Antibody Fv variants against YybR

The target is the putative HTH-type transcriptional regulator YybR from Methanobrevibacter.

Target sequence: MNNDKKAGKCPMELAMELISRKWVIQILRDMFFRKKRFNEFKDGKSNLSNKVLSNCLKEMEENGLISRNSDENNQSIDYTLTDKGKKLNKVIYELAMFTLTTDLGNDFYDDETKIELENIFKNTLINNY

Starting Fv, numbered sequentially along each chain: VH: QVQLVQSGAEVKKPGASVKVSCKASGYGLVDLHIHWVRQAPGQGLEWMGYIGFSRGITKYAQNFQDRVTMTRDTSISTAYMELSRLRSDDTAVYYCARGDMLSENFHAMDYWGQGTTVTVSS VL: DIVMSQSPSSLSASVGDRVTITCKSSQSLLKSRINKNFLAWYQQKPGKSPKLLIYWADGLESGVPDRFSGSGSGTDFTLTISSLQPEDFATYYCQQFYSLYTFGQGTKLEIK

This is the structural model for those sequences.
Amino acid sequence: MNNDKKAGKCPMELAMELISRKWVIQILRDMFFRKKRFNEFKDGKSNLSNKVLSNCLKEMEENGLISRNSDENNQSIDYTLTDKGKKLNKVIYELAMFTLTTDLGNDFYDDETKIELENIFKNTLINNY
Amino acid sequence: QVQLVQSGAEVKKPGASVKVSCKASGYGLVDLHIHWVRQAPGQGLEWMGYIGFSRGITKYAQNFQDRVTMTRDTSISTAYMELSRLRSDDTAVYYCARGDMLSENFHAMDYWGQGTTVTVSS
Amino acid sequence: DIVMSQSPSSLSASVGDRVTITCKSSQSLLKSRINKNFLAWYQQKPGKSPKLLIYWADGLESGVPDRFSGSGSGTDFTLTISSLQPEDFATYYCQQFYSLYTFGQGTKLEIK
């Protein structure tokens, strides 16, 4: 029988090893929404330190979810989704839809905002992939 | 680096209309509400309404409901605020400001335009 | 409509002082199911656009110095500057986002 250390793991456990760290899902979301620079991932995340973000991006790159790219002409570093990372689009979509279609979102969003968010997430994560 | 750049100052007569533009650049443009907030000379901030870029859904403050129209053109990433039947007490600086619906501070206005001075005088 | 009242309307203070500005809403801004107060604070310097300081009543915006803090719940909220700096002389606004958006009338903080 198969003796490698992945034997006996549920597919959910394998996926969770890649995405369960705090900030990973939020950074993946941001990249689907065309953020690509280090400081852009920090925007709107009050508790995300430079050290935590750097470690998170290194781990995401090591796991094959993102690529780190140098642009020598602009002296900048960009982060982009790999083909493997892009396959998480529907996971992020369904997380958003859980909030928007249950009572969890009712205290945060009015009905007009829910309609806009549903459209934004569908177009960005489903219709464009 | 999100930026909101507004159109230039306007001088209008009572009864006219003014249309102020707000061009957004940077990331996340499809997930924005663009708020319009005005400030009369020596006065506080007054929220006028917002428009969402994705579907163009608007919400207006009650006291502007019958005079304000907010529109957007997604092809040039620009929001517009038009205020009709101007009076002298509409003299103010008009700001656009973003609310990013995907941010943890999404109800707050985290980036503001430079302001557009509208002067209404006879 | 939710009315926001700030006090004081103006305040004189010296560099190094601890400053407290209050904001009172006509109804509770707390949604108890999610334990969040729907309130923000802004700073505005003369001739400049407002700058977000605090959201969710006590959440410090990125890049804002930690001498700024927000507190309070329900109808009563406080912005505190623990040790006033020269660049902090400005007008401060609270803003509710529980139902639409309403600003307080502002508190002008002046050098003594």

Every structure and outcome here is a computed prediction, with no affinity measurement behind it.

1. What happens when heavy Ile57 to Val is paired with light Arg33 to Lys? Predicted affinity holds level, and the starting design remains the baseline. Valine keeps isoleucine's contacts with target Glu112 and Glu116 and adds a backbone hydrogen bond to the latter. Lysine only grazes target Asp107, giving up arginine's salt bridge there and its hydrogen bonds to the backbone of target Asp103 and Leu104. Those bonds may be dispensable, or offset by new ones to Glu116.

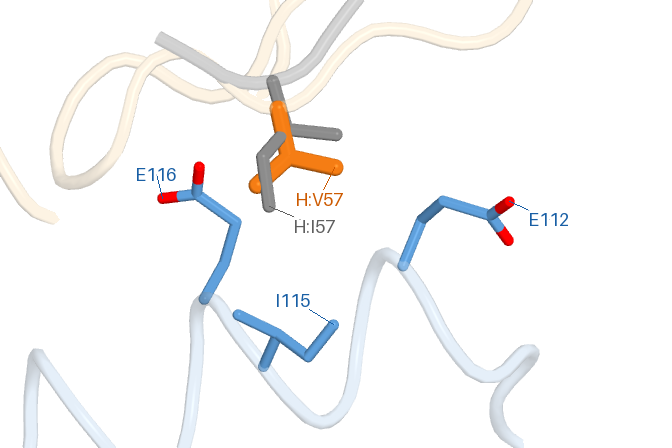
Heavy Ile57 to Val, with the old side chain gray, the new one orange, and target Glu112, Ile115 and Glu116 blue. Each close-up shows one of several predicted models, with close polar atoms joined by dashes; the text follows the consensus of the predictions, so the two can differ.

2. How does heavy His33 to Tyr fare in CDR-H1? It roughly ties with the baseline and is not kept. Histidine hydrogen-bonds to target Glu116, whereas the larger tyrosine bonds to target Thr113 and rests against both residues. This looks like an even exchange of polar partners.

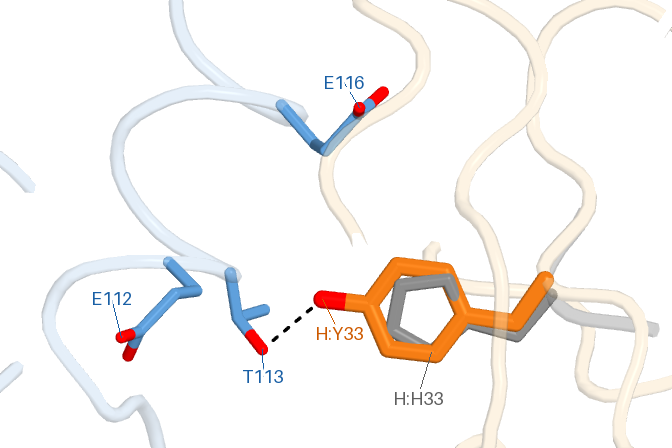
Heavy His33 to Tyr beside target Glu112, Thr113 and Glu116.

3. What comes of heavy Tyr27 to Phe with heavy Phe106 to Arg? Predicted affinity decreases, so both are dropped. Tyrosine lies against target Lys35, Glu40 and Asp43 and hydrogen-bonds to Asp43; phenylalanine, lacking the hydroxyl, finds no lasting contact. Arginine retains the old ring's contacts with target Phe108 and Tyr109 and bonds to Tyr109, but brings a charge to an aromatic patch. Either change could be responsible.

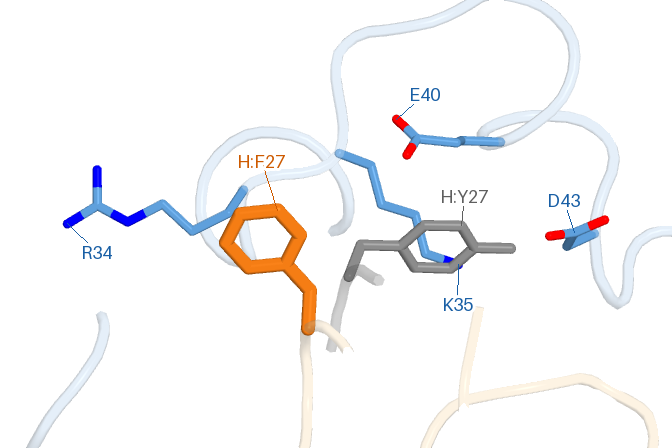
Heavy Tyr27 to Phe near target Arg34, Lys35, Glu40 and Asp43.

4. What about heavy Gly52 to Pro together with heavy Phe106 to Tyr? The pair is comparable by the score, and the baseline stands. Proline meets target Glu116 more fully than glycine does, while tyrosine keeps target Tyr109 but leaves Phe108. Nearby, heavy Ser54 switches its hydrogen bond from target Asn119 to Glu116, and heavy Ile57 loses its packing. Gains and losses appear to cancel.

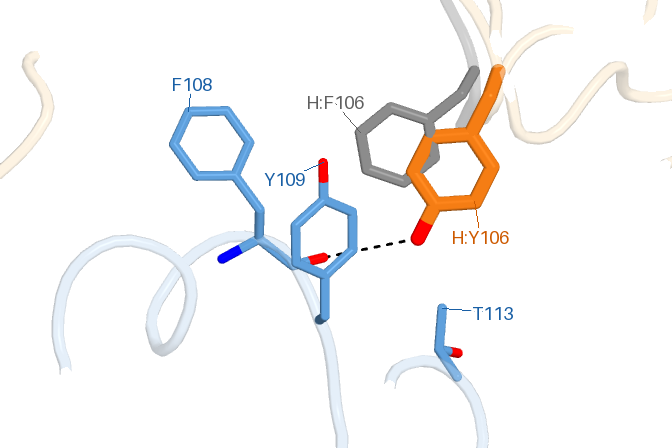
Heavy Phe106 to Tyr with target Phe108, Tyr109 and Thr113.

5. Does heavy Val30 to Ile make a difference? Predicted affinity is essentially unchanged, and valine stays. Both branched side chains sit against target Phe33, and the extra carbon finds no new partner.

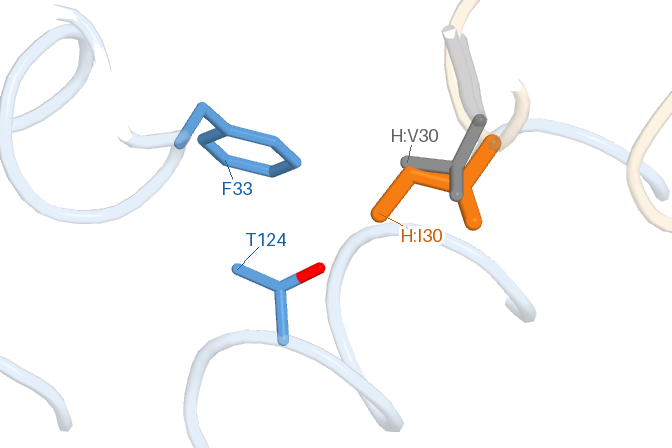
Heavy Val30 to Ile next to target Phe33 and Thr124.

6. How does heavy His107 to Tyr fare in CDR-H3? Predicted affinity increases, and this variant becomes the baseline. Tyrosine preserves histidine's hydrogen bond to the backbone of target Phe108 and also lies against that residue, while heavy Met101 gains contact with target Ile120. The likely benefit is more buried nonpolar surface with the polar anchor intact.

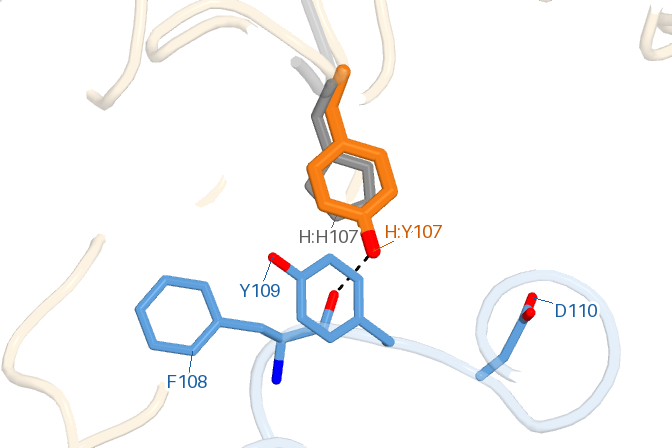
Heavy His107 to Tyr alongside target Phe108, Tyr109 and Asp110.

7. What does light Arg33 to His do in CDR-L1? It is inferior by the score and is set aside. Histidine still touches target Asp107 but lacks arginine's salt bridge, and heavy Tyr107 loses its bond to the backbone of target Phe108. The lysine variant in trial 1 also lacks the bridge, at no net cost, so the wider disturbance may matter more than the bridge itself.

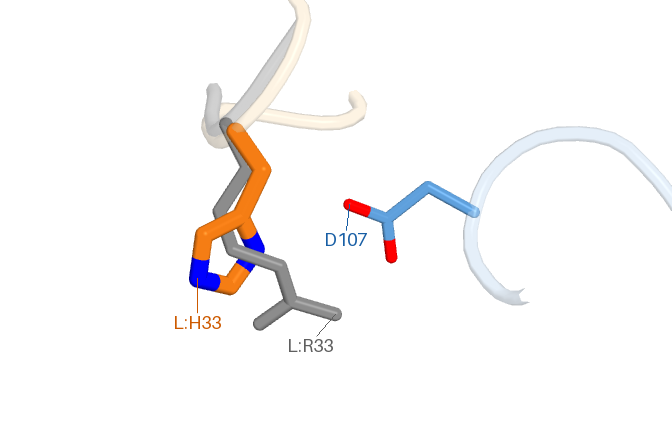
Light Arg33 to His beside target Asp107.

8. What follows from heavy His33 to Phe plus heavy Glu104 to Pro? There is a decrease in predicted affinity, and neither is retained. Phenylalanine contacts target Thr113 and Glu116 but cannot replace histidine's hydrogen bond to Glu116. Heavy Glu104 lies along target Gly44 and Lys45, bonding to the Gly44 backbone and to both backbone and side chain of target Ser46. Proline keeps only a contact with Gly44.

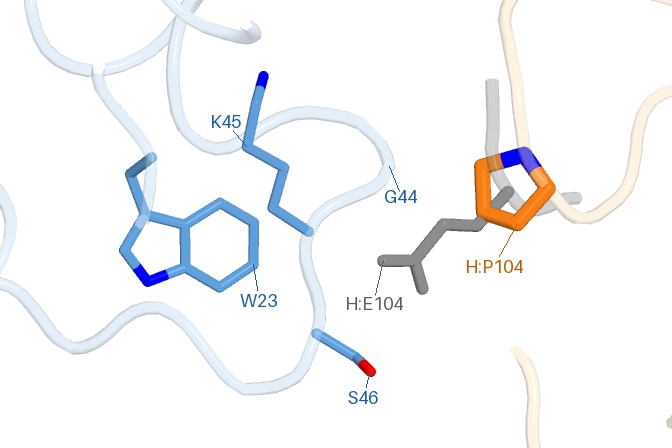
Heavy Glu104 to Pro with target Trp23, Gly44, Lys45 and Ser46.

9. And heavy Glu104 to Pro alone? This too is inferior by the score, so glutamate stays. Proline merely brushes target Gly44, and the hydrogen bonds to that loop vanish, as do the bonds from heavy Tyr27 and Arg98 to target Asp43. With neither a backbone NH nor a carboxylate, proline seems poorly equipped for this loop. It could account for trial 8 without any harm from the phenylalanine.

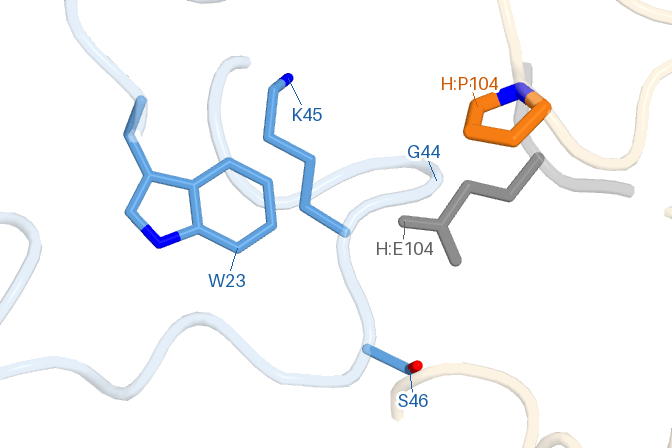
Heavy Glu104 to Pro near target Gly44, Lys45 and Ser46.

10. How do heavy Ile57 to Leu and heavy Leu102 to Lys work together? Predicted affinity decreases, and the baseline is unaltered. The new leucine extends from target Glu116 to Glu112 and Ile115. Lysine keeps the contacts of heavy Leu102 with target Phe33 and Phe121, while heavy Tyr27 and His33 lose their hydrogen bonds to target Asp43 and Glu116, respectively. Placing a charge against nonpolar rings is a plausible cost, though neither change is tested alone.

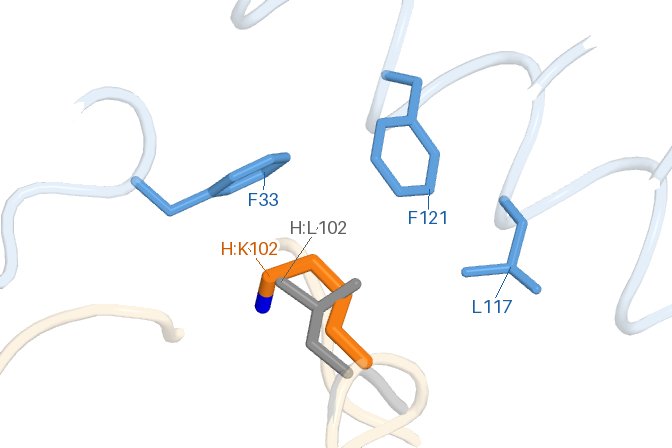
Heavy Leu102 to Lys among target Phe33, Leu117 and Phe121.

11. What is the effect of heavy Arg55 to Leu with heavy Ile57 to Thr? The pair is superior by the score, and both enter the baseline. Where arginine contacts only target Asn119, leucine covers Ile115, Glu116 and Asn119 along the helix. The smaller, more polar threonine maintains isoleucine's contact with Glu116, and heavy His33 now rests against that residue too. CDR-H2 probably fits the helix better, but the credit belongs to the pair.

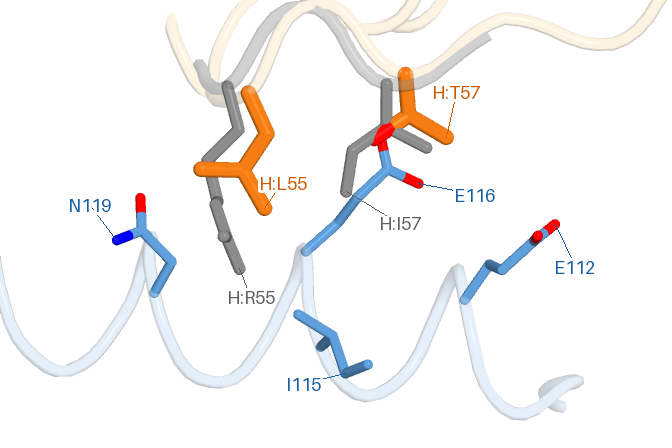
Heavy Arg55 to Leu and Ile57 to Thr with target Glu112, Ile115, Glu116 and Asn119.

12. Does heavy Ser103 to Gly matter? Predicted affinity stays about where it is, and serine is retained. Either residue only skims target Gly44, which suggests that the serine side chain contributes little.

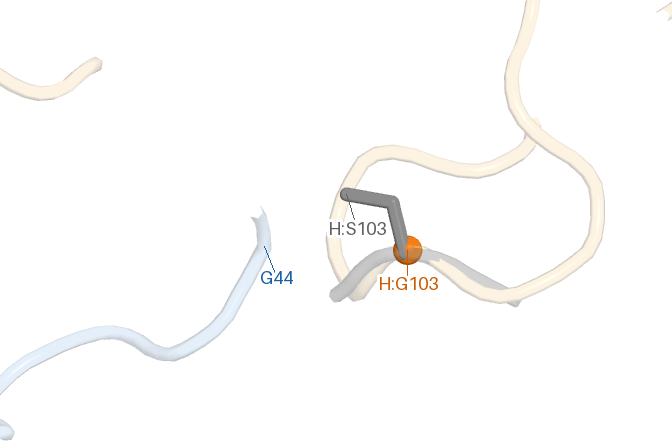
Heavy Ser103 to Gly next to target Gly44.

13. What results from heavy Leu55 to Tyr with light Trp56 to Asn? The variant is on a par with the baseline and is not adopted. Tyrosine trades target Ile115 and Glu116 for Ile120 and a hydrogen bond to the backbone of Asn119. Asparagine loses tryptophan's hold on target Phe108, but light Phe38 picks up a contact there, perhaps compensating.

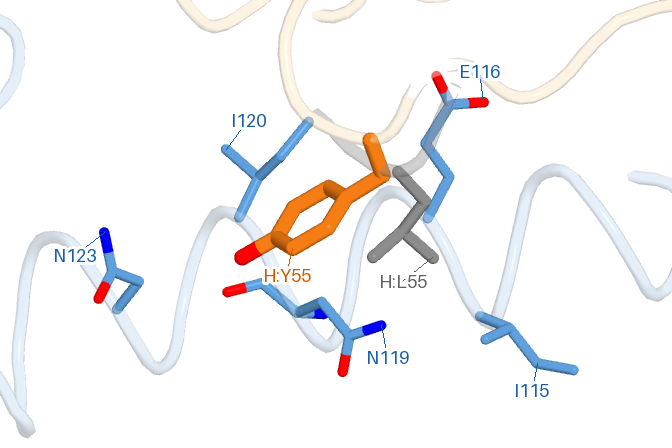
Heavy Leu55 to Tyr beside target Ile115, Glu116, Asn119 and Ile120.

14. How does heavy Asp31 to Thr fare alongside light Arg33 to Asn? Predicted affinity increases, and both are carried forward. Aspartate hardly reaches target Ile120, whereas threonine settles against target Phe33. Asparagine stays in contact with target Asp107, replacing the salt bridge with a hydrogen bond. Removing a charge near nonpolar residues may help, as may the compact polar contact; the trial cannot separate them.

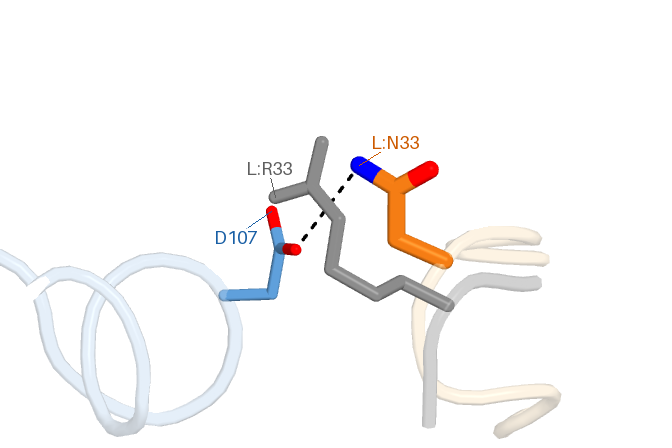
Light Arg33 to Asn with target Asp107.

15. What does heavy Glu104 to Asp do? By the score the two are about equal, so glutamate remains. The shorter acid loses the bond to the side chain of target Ser46 but keeps the one to its backbone. It still lies along target Gly44 and Lys45 and adds a main-chain bond to Gly44. Unlike proline, it apparently preserves enough of the network.

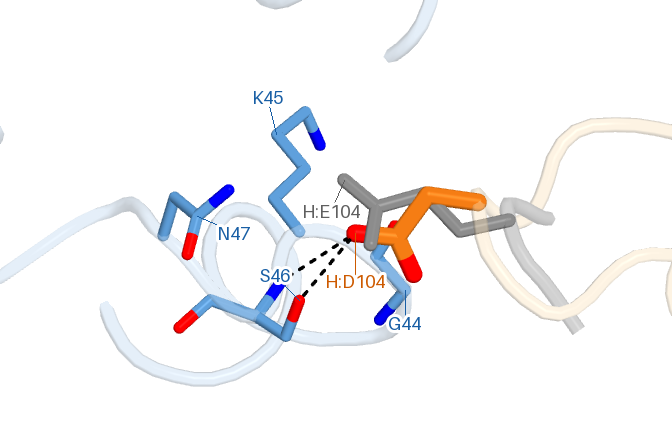
Heavy Glu104 to Asp near target Gly44, Lys45, Ser46 and Asn47.

16. What happens with heavy Thr31 to Phe and light Trp56 to Met? Predicted affinity decreases, and both are discarded. Phenylalanine reaches beyond target Phe33 to Leu117, Ile120 and Phe121, but heavy Met101 loses target Ile120 and heavy Leu102 loses target Phe33. Methionine gives up tryptophan's faint contact with target Phe108. The new ring may crowd its CDR-H3 neighbours, although a cost from methionine cannot be excluded.

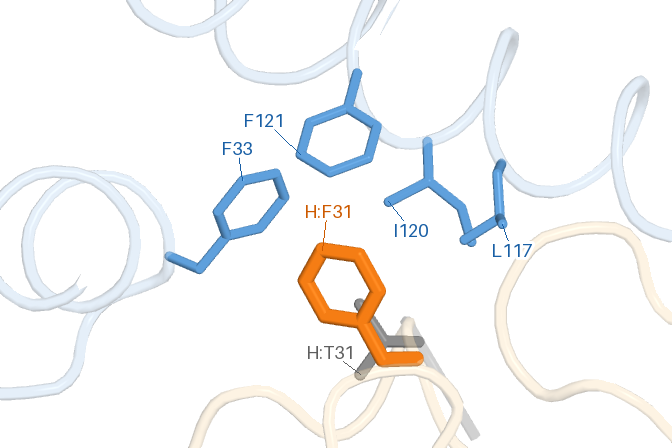
Heavy Thr31 to Phe among target Phe33, Leu117, Ile120 and Phe121.

The best design is the baseline from trial 14, far superior to the start by the score. It carries heavy Asp31 to Thr, Arg55 to Leu, Ile57 to Thr and His107 to Tyr, plus light Arg33 to Asn.

Its sequence: VH: QVQLVQSGAEVKKPGASVKVSCKASGYGLVTLHIHWVRQAPGQGLEWMGYIGFSLGTTKYAQNFQDRVTMTRDTSISTAYMELSRLRSDDTAVYYCARGDMLSENFYAMDYWGQGTTVTVSS VL: DIVMSQSPSSLSASVGDRVTITCKSSQSLLKSNINKNFLAWYQQKPGKSPKLLIYWADGLESGVPDRFSGSGSGTDFTLTISSLQPEDFATYYCQQFYSLYTFGQGTKLEIK

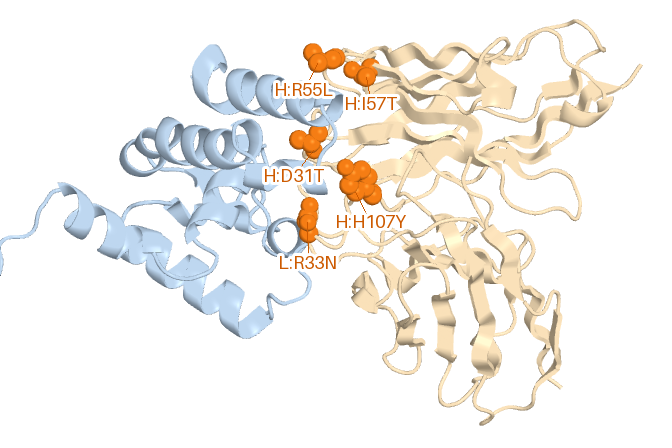
The final complex, with the target pale blue, the binder pale orange and side chains that differ from the start as orange spheres.

What does YybR want from a binder? The predictions favor uncharged, moderately sized side chains on its helices: heavy Val30, Thr31 and Leu102 around target Phe33, heavy Met101 at target Leu117 and Ile120, and heavy Leu55 and Thr57 around target Glu116. They favor aromatics at target Phe108 and Tyr109, supplied by heavy Tyr107 and Phe106, with the clearest evidence for Tyr107.

At the polar sites, they favor an acid at heavy 104 for the target loop from Gly44 to Ser46, and tyrosine at heavy 27 for target Asp43. Heavy Lys59 and Arg98 form salt bridges to target Glu112 and Asp43, while neutral asparagine at light 33 suffices for target Asp107.

The predictions argue against proline at heavy 104 and histidine at light 33. Paired changes also cast doubt, less firmly, on positive charges at heavy 102 and 106 and on phenylalanine at heavy 27 or 31.